# A nanobody against a DUF4129 domain-containing protein

The surface considered here belongs to a DUF4129 domain-containing protein from Chryseobacterium. It consists of two helical stretches and the loop between them, where aromatic side chains lie among charged and polar ones. The binder is a 124-residue nanobody (VHH).

Target sequence: MKFEKSGDFRSAVRYQFLFVLKKLSDKKLITWNPEKTNKDYVAELQTSHLKNAFYDLSYIFDYVWYGEFTIDEESYIKFKNQYQSFKA

Starting binder: QVQLVESGGGLVQAGGSLRLSCAASRRTDSLKIAAWFRQAPGKEREFVAKILLKFDVATYGDSVKGRFTISRDKGKNTVYLQMDSLKPEDTAVYYCAAIDPYPGGNYPSEYDYWGQGTQVTVSS

A model of the two together, with the target as the first chain:
Amino acid sequence: MKFEKSGDFRSAVRYQFLFVLKKLSDKKLITWNPEKTNKDYVAELQTSHLKNAFYDLSYIFDYVWYGEFTIDEESYIKFKNQYQSFKA
Amino acid sequence: QVQLVESGGGLVQAGGSLRLSCAASRRTDSLKIAAWFRQAPGKEREFVAKILLKFDVATYGDSVKGRFTISRDKGKNTVYLQMDSLKPEDTAVYYCAAIDPYPGGNYPSEYDYWGQGTQVTVSS
Repeated sequence: MKFEKSGDFRSAVRYQFLFVLKKLSDKKLITWNPEKTNKDYVAELQTSHLKNAFYDLSYIFDYVWYGEFTIDEESYIKFKNQYQSFKA
Repeated sequence: QVQLVESGGGLVQAGGSLRLSCAASRRTDSLKIAAWFRQAPGKEREFVAKILLKFDVATYGDSVKGRFTISRDKGKNTVYLQMDSLKPEDTAVYYCAAIDPYPGGNYPSEYDYWGQGTQVTVSS
């Protein structure tokens, strides 16, 4: 991924999160809308498993993106593994 | 509601080590971020370290990076600050803080729960 190679791990996490939203929308498990919050998407998901898994991924995104923290590669790899293990 | 209690402060010589503990009263799995702040006399409260509790991912202030380590014991609802290579400039009251809801940042005003503080004094 472009951001990973440049060391822009904050943007890389954002891209990973958006890809999860795309997967959920493609499977019609949510209706994507730029005015919705992550809490809205949790409410749309039907099972506790999906709710809990998505909640964890949105928590990572909120920490990294809205908390405006610089994260190192080691921390990014932990987050990437969480995003890539997500199964809808 | 969460009650935070710090311990482990004291007097230590420069170059020495201390480990601070922050015990939470309950439901640390509902908290998102725990953090350490410090305040030296006449200065504003300074961010030291924070940890994403679910993933054990930590972020540090520039002045302590490489010397301090934040960690937690999930089974004991306890967050730690291991302080190595201490300098007189590290002398301060150290505060444990936590937030629910998230996200929390590097600013004291973002945190809902605070401990009473524990004094750390580093002598030269």

All structures and outcomes are computed, and none has been checked by experiment. Residues are numbered sequentially along each chain, without an antibody numbering scheme. Each candidate carries substitutions in the binder and is compared with the template, the best design up to that point. The first template is the starting binder, which cannot be placed reliably on the target.

## Positions in CDR3 and CDR2

The first candidate, Y102K, exchanges a CDR3 tyrosine with no assignable contacts for a flexible, positively charged lysine. Probably, Y102K leaves the binder about where it was in predicted affinity. The position of the binder stays unresolved, and the template is kept.

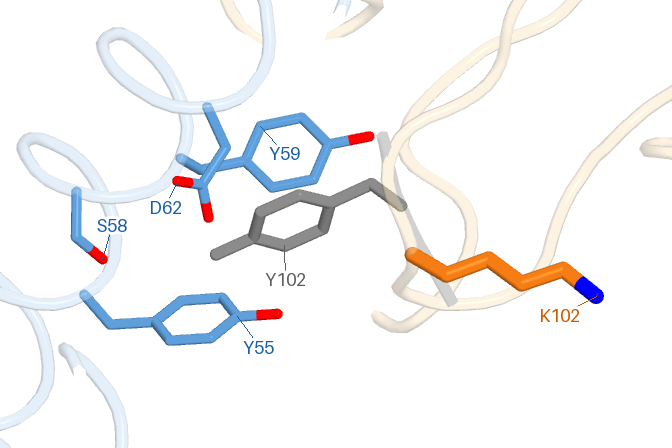
Y102K with target Y55, S58, Y59 and D62; in the close-ups the old side chain is gray, the new one orange and the target's residues blue. These views use one predicted model apiece and draw its polar contacts as dashes; a bond that most other predictions lack is treated as absent in the text.

G104L adds a hydrophobic side chain at a CDR3 glycine, whose surroundings are equally uncertain. For this variant, the predicted affinity holds roughly steady. Leucine alone does not settle the binder on the target, and it is not retained.

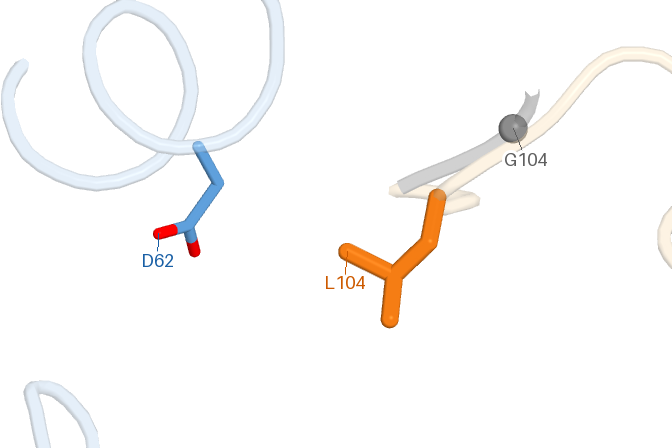
G104L with target D62.

Y102F/G104L/G105V removes the tyrosine hydroxyl and replaces two CDR3 glycines, none with known partners. In the presence of these substitutions, modelled binding appears diminished. The complex remains ill defined, so no contact explains the decline. The starting binder stays the template.

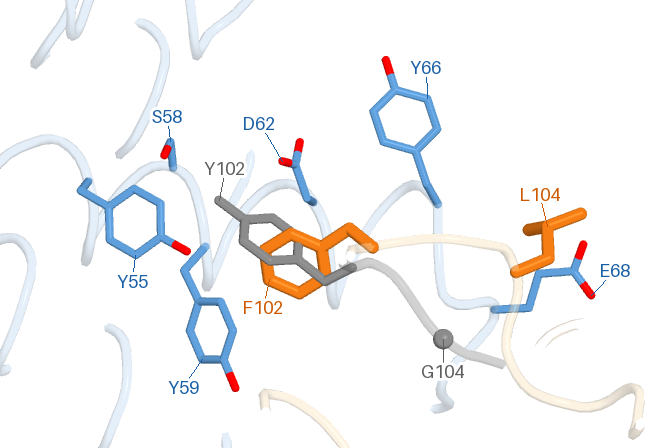
Y102F and G104L with target Y55, S58, Y59, D62, Y66 and E68.

Y102S trades the same unplaced ring for a small polar group. In comparison to the template, the binder carrying Y102S shows essentially no change in predicted affinity and is set aside. With the binder still unanchored, this says little about what the position prefers.

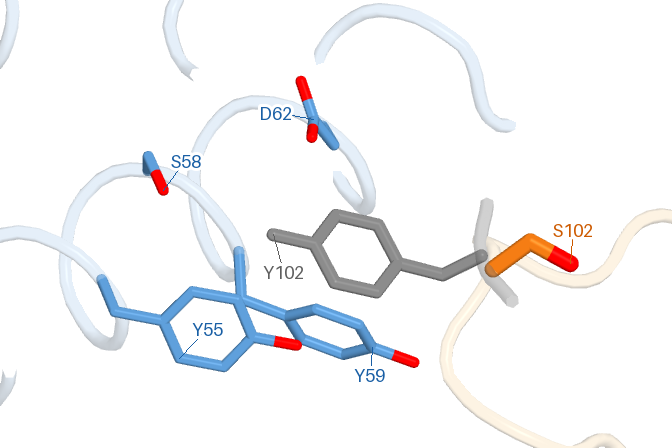
Y102S with target Y55, S58, Y59 and D62.

L52Y/Y102H/G104F places rings at one CDR2 and two CDR3 positions, again without known prior contacts. With this variant, binding is expected to decrease relative to the template. No dependable arrangement emerges to show which ring is unwelcome, and all three are dropped.

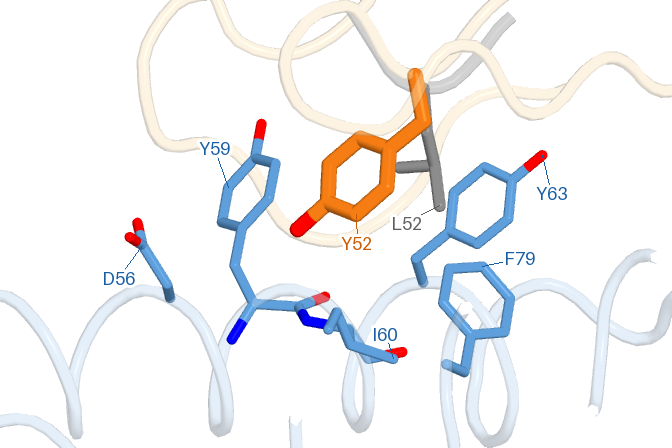
L52Y with target D56, Y59, I60, Y63 and F79.

K50Y replaces a CDR2 lysine, whose partners cannot yet be identified, with a neutral aromatic residue. The computation gives weaker binding to the target. The single substitution suggests that lysine suits this position better, although the uncertain structure cannot say why. K50 stays.

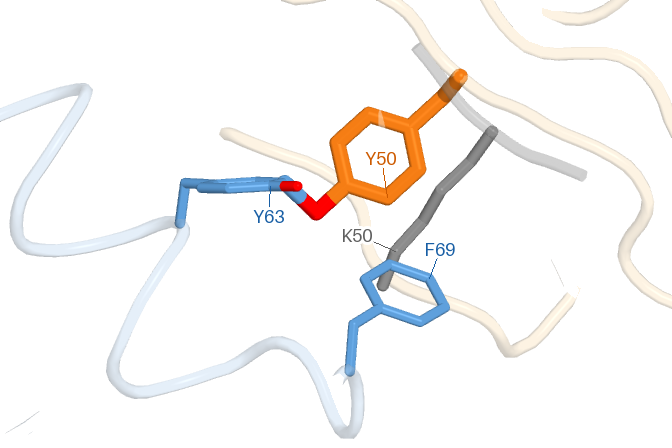
K50Y with target Y63 and F69.

## The CDR2 side of the interface

F55W/G104L enlarges a CDR2 ring and adds the CDR3 leucine, at two positions with no established contacts. Probably, the pair leaves the binder holding the target more tightly, as modelled, and it becomes the template. The complex is now well defined. Binder W55 lies against target D56, Y59, I60, F79 and Q82 and forms a hydrogen bond with Q82, while binder L104 meets target G67. The indole offers both a broad face and a hydrogen-bond donor, which plausibly suits this partly polar patch. Since G104L alone made no difference, tryptophan seems necessary for the gain, though it may need the leucine.

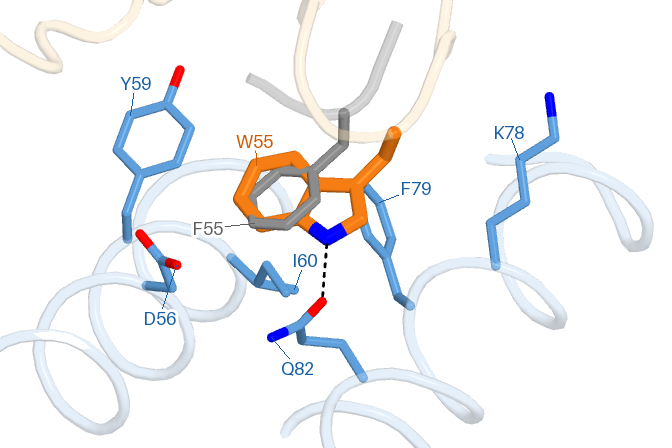
F55W with target D56, Y59, I60, K78, F79 and Q82.

I33V/L52G/Y102N shrinks a residue in each CDR. In the template, I33 grazes target Y59, L52 rests among target Y59, Y63 and F79, and Y102 leans on target Y55 and Y59. For this variant, the predicted affinity declines sharply. The binder loses its defined placement, perhaps because so much surface facing the target's rings is removed at once. The template stands.

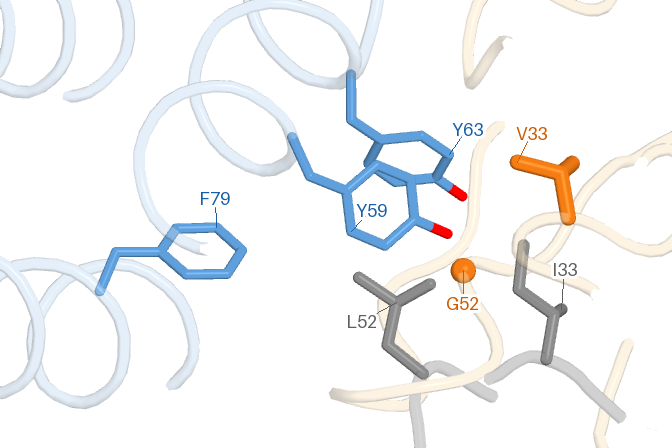
L52G and I33V with target Y59, Y63 and F79.

I33V/L52V/K54H shortens the same two aliphatic residues and replaces CDR2 K54, which forms a salt bridge with target D56. In their presence, modelled binding appears greatly diminished, and the candidate is discarded. Again no reliable complex forms. Valine may not reach the aromatic cluster, and histidine is shorter than lysine and mostly uncharged, but these effects cannot be separated from each other or from I33V.

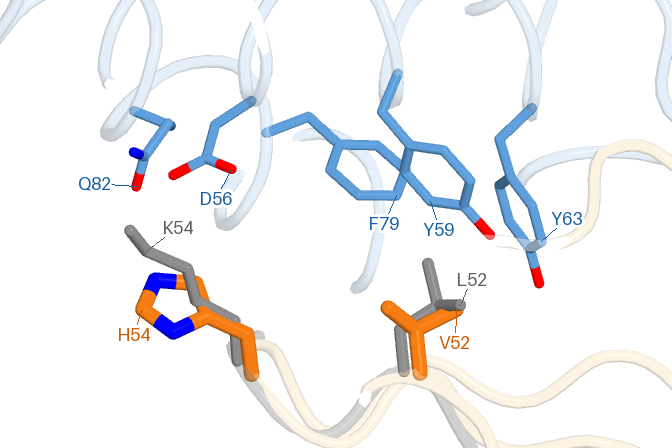
L52V and K54H with target D56, Y59, Y63, F79 and Q82.

V57L adds one carbon to a CDR2 side chain that sits against target S75, K78 and F79. Relative to the template, the binder carrying V57L shows a large loss of predicted affinity and can no longer be positioned with confidence. The site probably has little room for leucine's longer, differently branched shape. Valine is kept.

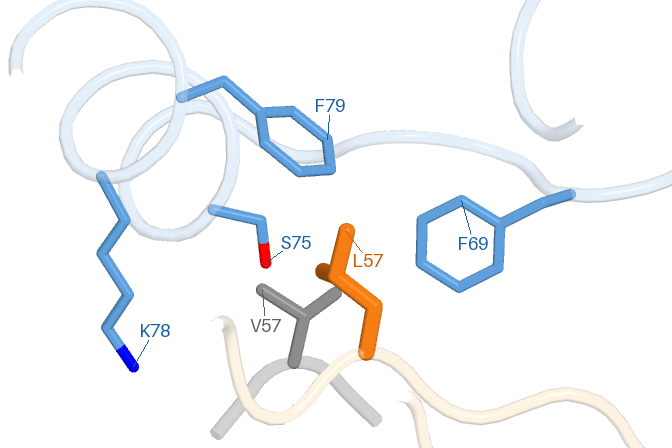
V57L with target F69, S75, K78 and F79.

## CDR3 and neighbouring CDR2 contacts

I99S puts a small polar residue at the base of CDR3, where isoleucine has no persistent contact with the target. With I99S, binding is expected to increase, and this candidate becomes the template. Serine makes no lasting contact either, so the interface does not explain the gain. An effect on the shape of the loop is possible.

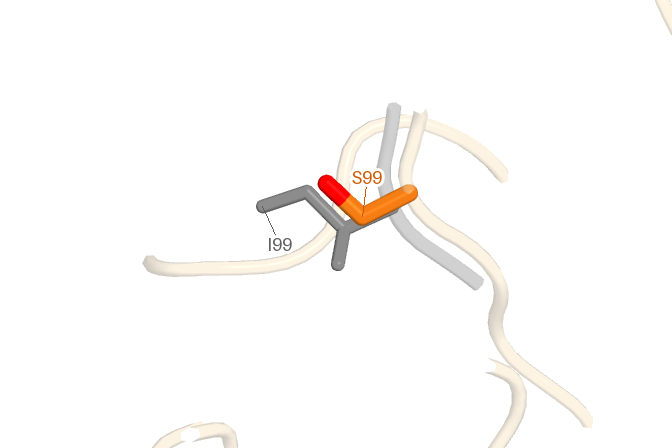
I99S, with no target residue near enough to be drawn.

T59Q/P103Y alters CDR2 T59, which hydrogen-bonds to target Y63 and touches target F69, and CDR3 P103, whose backbone hydrogen-bonds to target Y59. The computed result is essentially unaltered binding. Glutamine keeps the F69 contact but loses the bond to Y63, the backbone bond at position 103 survives, and binder Y102 gains a hydrogen bond to target D56. These changes may offset one another, and the template is unchanged.

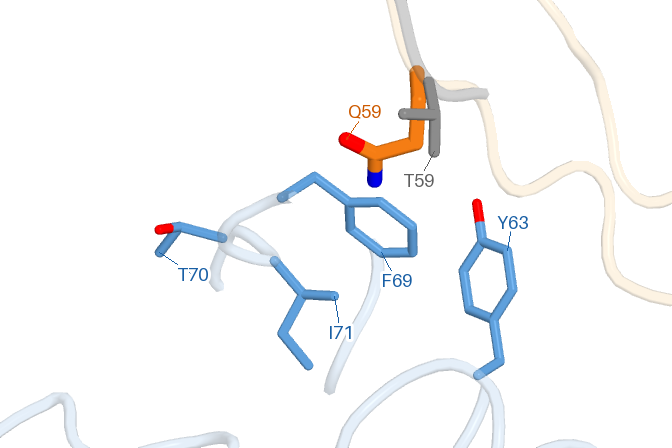
T59Q with target Y63, F69, T70 and I71.

W55H substitutes a smaller, more polar ring for the tryptophan that spans target D56, Y59, I60, F79 and Q82. Probably, W55H leaves the binder much more weakly bound in the model. Histidine still reaches target I60, F79 and Q82 and hydrogen-bonds to the backbone of target D56, but the Y59 contact and its hydrogen bond to Q82 are gone. The salt bridge to target D56 also passes from binder K54 to K32. New polar contacts apparently cannot replace the coverage of the indole, so W55 stays.

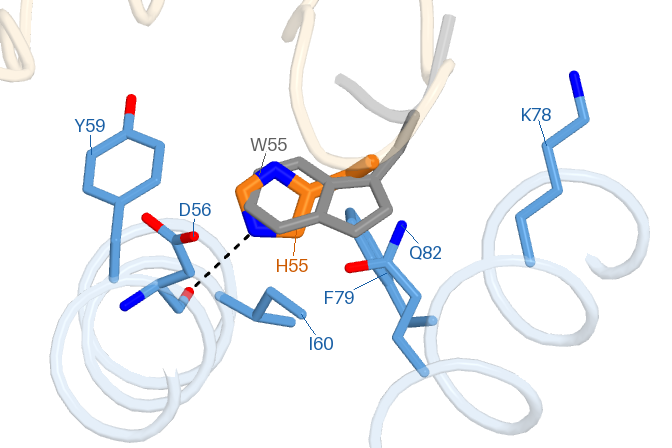
W55H with target D56, Y59, I60, K78, F79 and Q82.

P101N/Y102K/P103V rewrites the middle of CDR3. Beforehand, P101 has no stable partner, Y102 lies along target Y55 and Y59, and P103 makes its backbone bond to Y59. For this variant, the predicted affinity improves, and all three substitutions pass into the template. N101 brushes target Y59, V103 preserves the backbone bond, and K102 keeps both tyrosine contacts while forming a salt bridge with target D56. Lysine can lay its carbon chain along rings and still deliver a charge, and removing the prolines may let the loop adjust. Y102K was neutral in the starting binder, so it either depends on context or owes the gain to its companions.

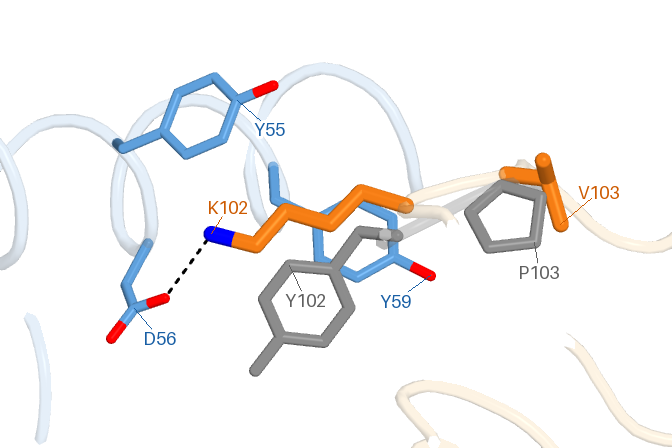
Y102K and P103V with target Y55, D56 and Y59.

W55F/K102Y/L104G restores three starting residues. It removes the indole from its helical patch, the lysine from target Y55, Y59 and D56, and the leucine from target D62, Y63 and Y66, where it now lies. In the presence of these reversions, modelled binding appears severely diminished. The complex becomes indeterminate, suggesting that S99, N101 and V103 cannot hold it without the replaced residues. The template is retained.

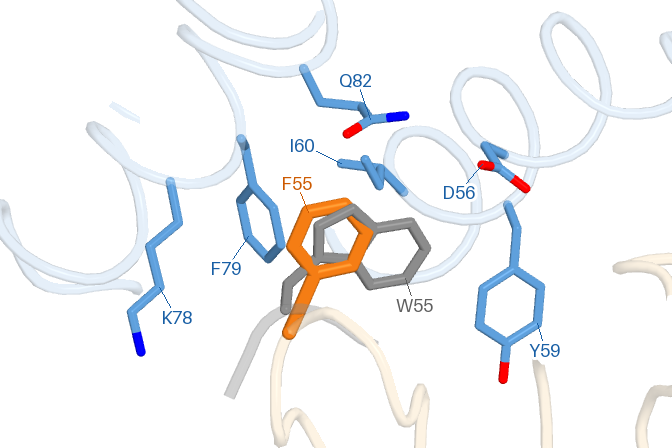
W55F with target D56, Y59, I60, K78, F79 and Q82.

## The edges of the interface

V57D/L104F/N106S changes the valine beside target S75, K78 and F79, the leucine against target D62, Y63 and Y66, and a CDR3 asparagine that skims target G67, E68 and F69. Compared with the template, this binder shows a loss of predicted affinity and is not carried forward. D57 hydrogen-bonds to target S75 but loses K78, F104 keeps the leucine's partners, and S106 only grazes target F69. A charge beside target F79 may be costly, which together with V57L would point to a small nonpolar residue there, though the other substitutions could contribute.

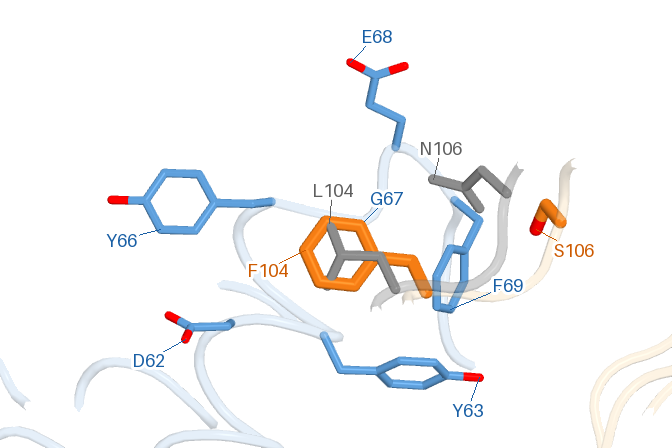
L104F and N106S with target D62, Y63, Y66, G67, E68 and F69.

G105F installs a ring at a CDR3 glycine that has no regular contact with the target. With G105F, binding is expected to increase relative to the template, which it replaces. F105 covers target Y66, G67 and E68, probably benefiting from the exposed backbone around that glycine. Its neighbours adjust: binder K102 now pairs with target D62, binder L104 moves from target Y66 to Y59, and binder V57 takes over the contact with target F69 from binder T59. The gain may reflect both added surface and this reseating.

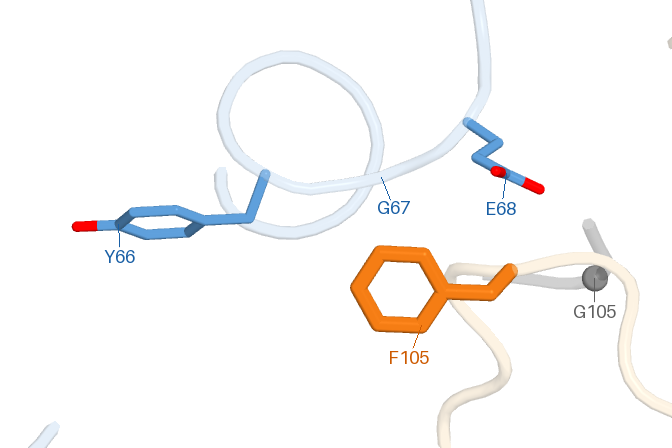
G105F with target Y66, G67 and E68.

W55F/K102Y/F105G replaces the tryptophan bonded to target Q82, the lysine bonded to target S58 and D62, and the ring over target Y66, G67 and E68. The computation gives much weaker binding, so the template stands. F55 touches the same residues as tryptophan but cannot hydrogen-bond to Q82, Y102 hydrogen-bonds to target D56 in place of the lysine's polar links, and G105 loses the loop. Binder L104 gives up its backbone bond to target E68, and a new salt bridge from binder D56 to target K78 evidently does not compensate. The complex nevertheless remains defined. This sequence differs from the earlier triple reversion only in keeping L104, which suggests that the leucine helps position the binder.

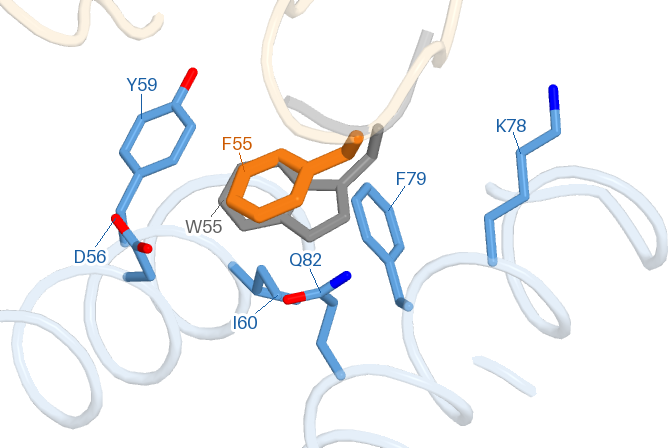
W55F with target D56, Y59, I60, K78, F79 and Q82.

K32R/N101D/F105G alters CDR1 K32, which rests on target Y59, N101, which lightly touches target Y55 and Y59, and F105 on the target's loop. Probably, these substitutions leave the binder less tightly bound in the model, and they are not adopted. R32 extends to target Y55, and D101 only brushes Y59. G105 again leaves the loop uncovered, while binder L104 loses target Y59 and its backbone bond to target E68. Undoing G105F could account for the decline, so the other two substitutions cannot be judged.

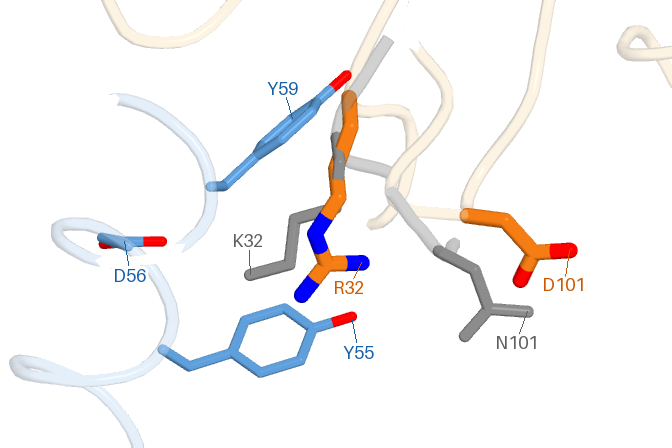
K32R and N101D with target Y55, D56 and Y59.

## The interface as a whole

The best design carries F55W/I99S/P101N/Y102K/P103V/G104L/G105F. Its predicted binding is far better than that of the starting binder, and its interface is modelled with confidence.

Final binder: QVQLVESGGGLVQAGGSLRLSCAASRRTDSLKIAAWFRQAPGKEREFVAKILLKWDVATYGDSVKGRFTISRDKGKNTVYLQMDSLKPEDTAVYYCAASDNKVLFNYPSEYDYWGQGTQVTVSS

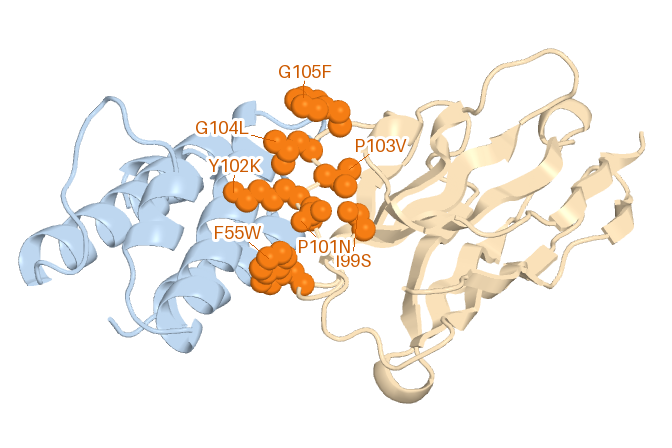
The whole final complex, with the target pale blue, the binder pale orange and the side chains that differ from the start as orange spheres.

On the CDR2 side, the predictions favor tryptophan at binder position 55, covering target Y59, I60 and F79 and hydrogen-bonding to target Q82. Beside it, binder L52 fills the space among target Y59, Y63 and F79, and compact V57 fits against target F69, S75, K78 and F79. Binder K54 pairs with target D56, and binder K50 reaches target Y63 and the backbone of E68.

In CDR3, they favor lysine at 102, running along target Y55 and Y59 to D62, a hydrophobic residue such as leucine at 104, and phenylalanine at 105 over the target's loop. Position 103 binds through its backbone and seems tolerant, while serine at 99 helps without touching the target.

The predictions argue against histidine at binder position 55, leucine at 57 and tyrosine at 50. On the weaker evidence of combined substitutions, they also discourage shrinking L52, replacing K54, placing a charge at 57, or returning to phenylalanine at 55 or glycine at 104 or 105.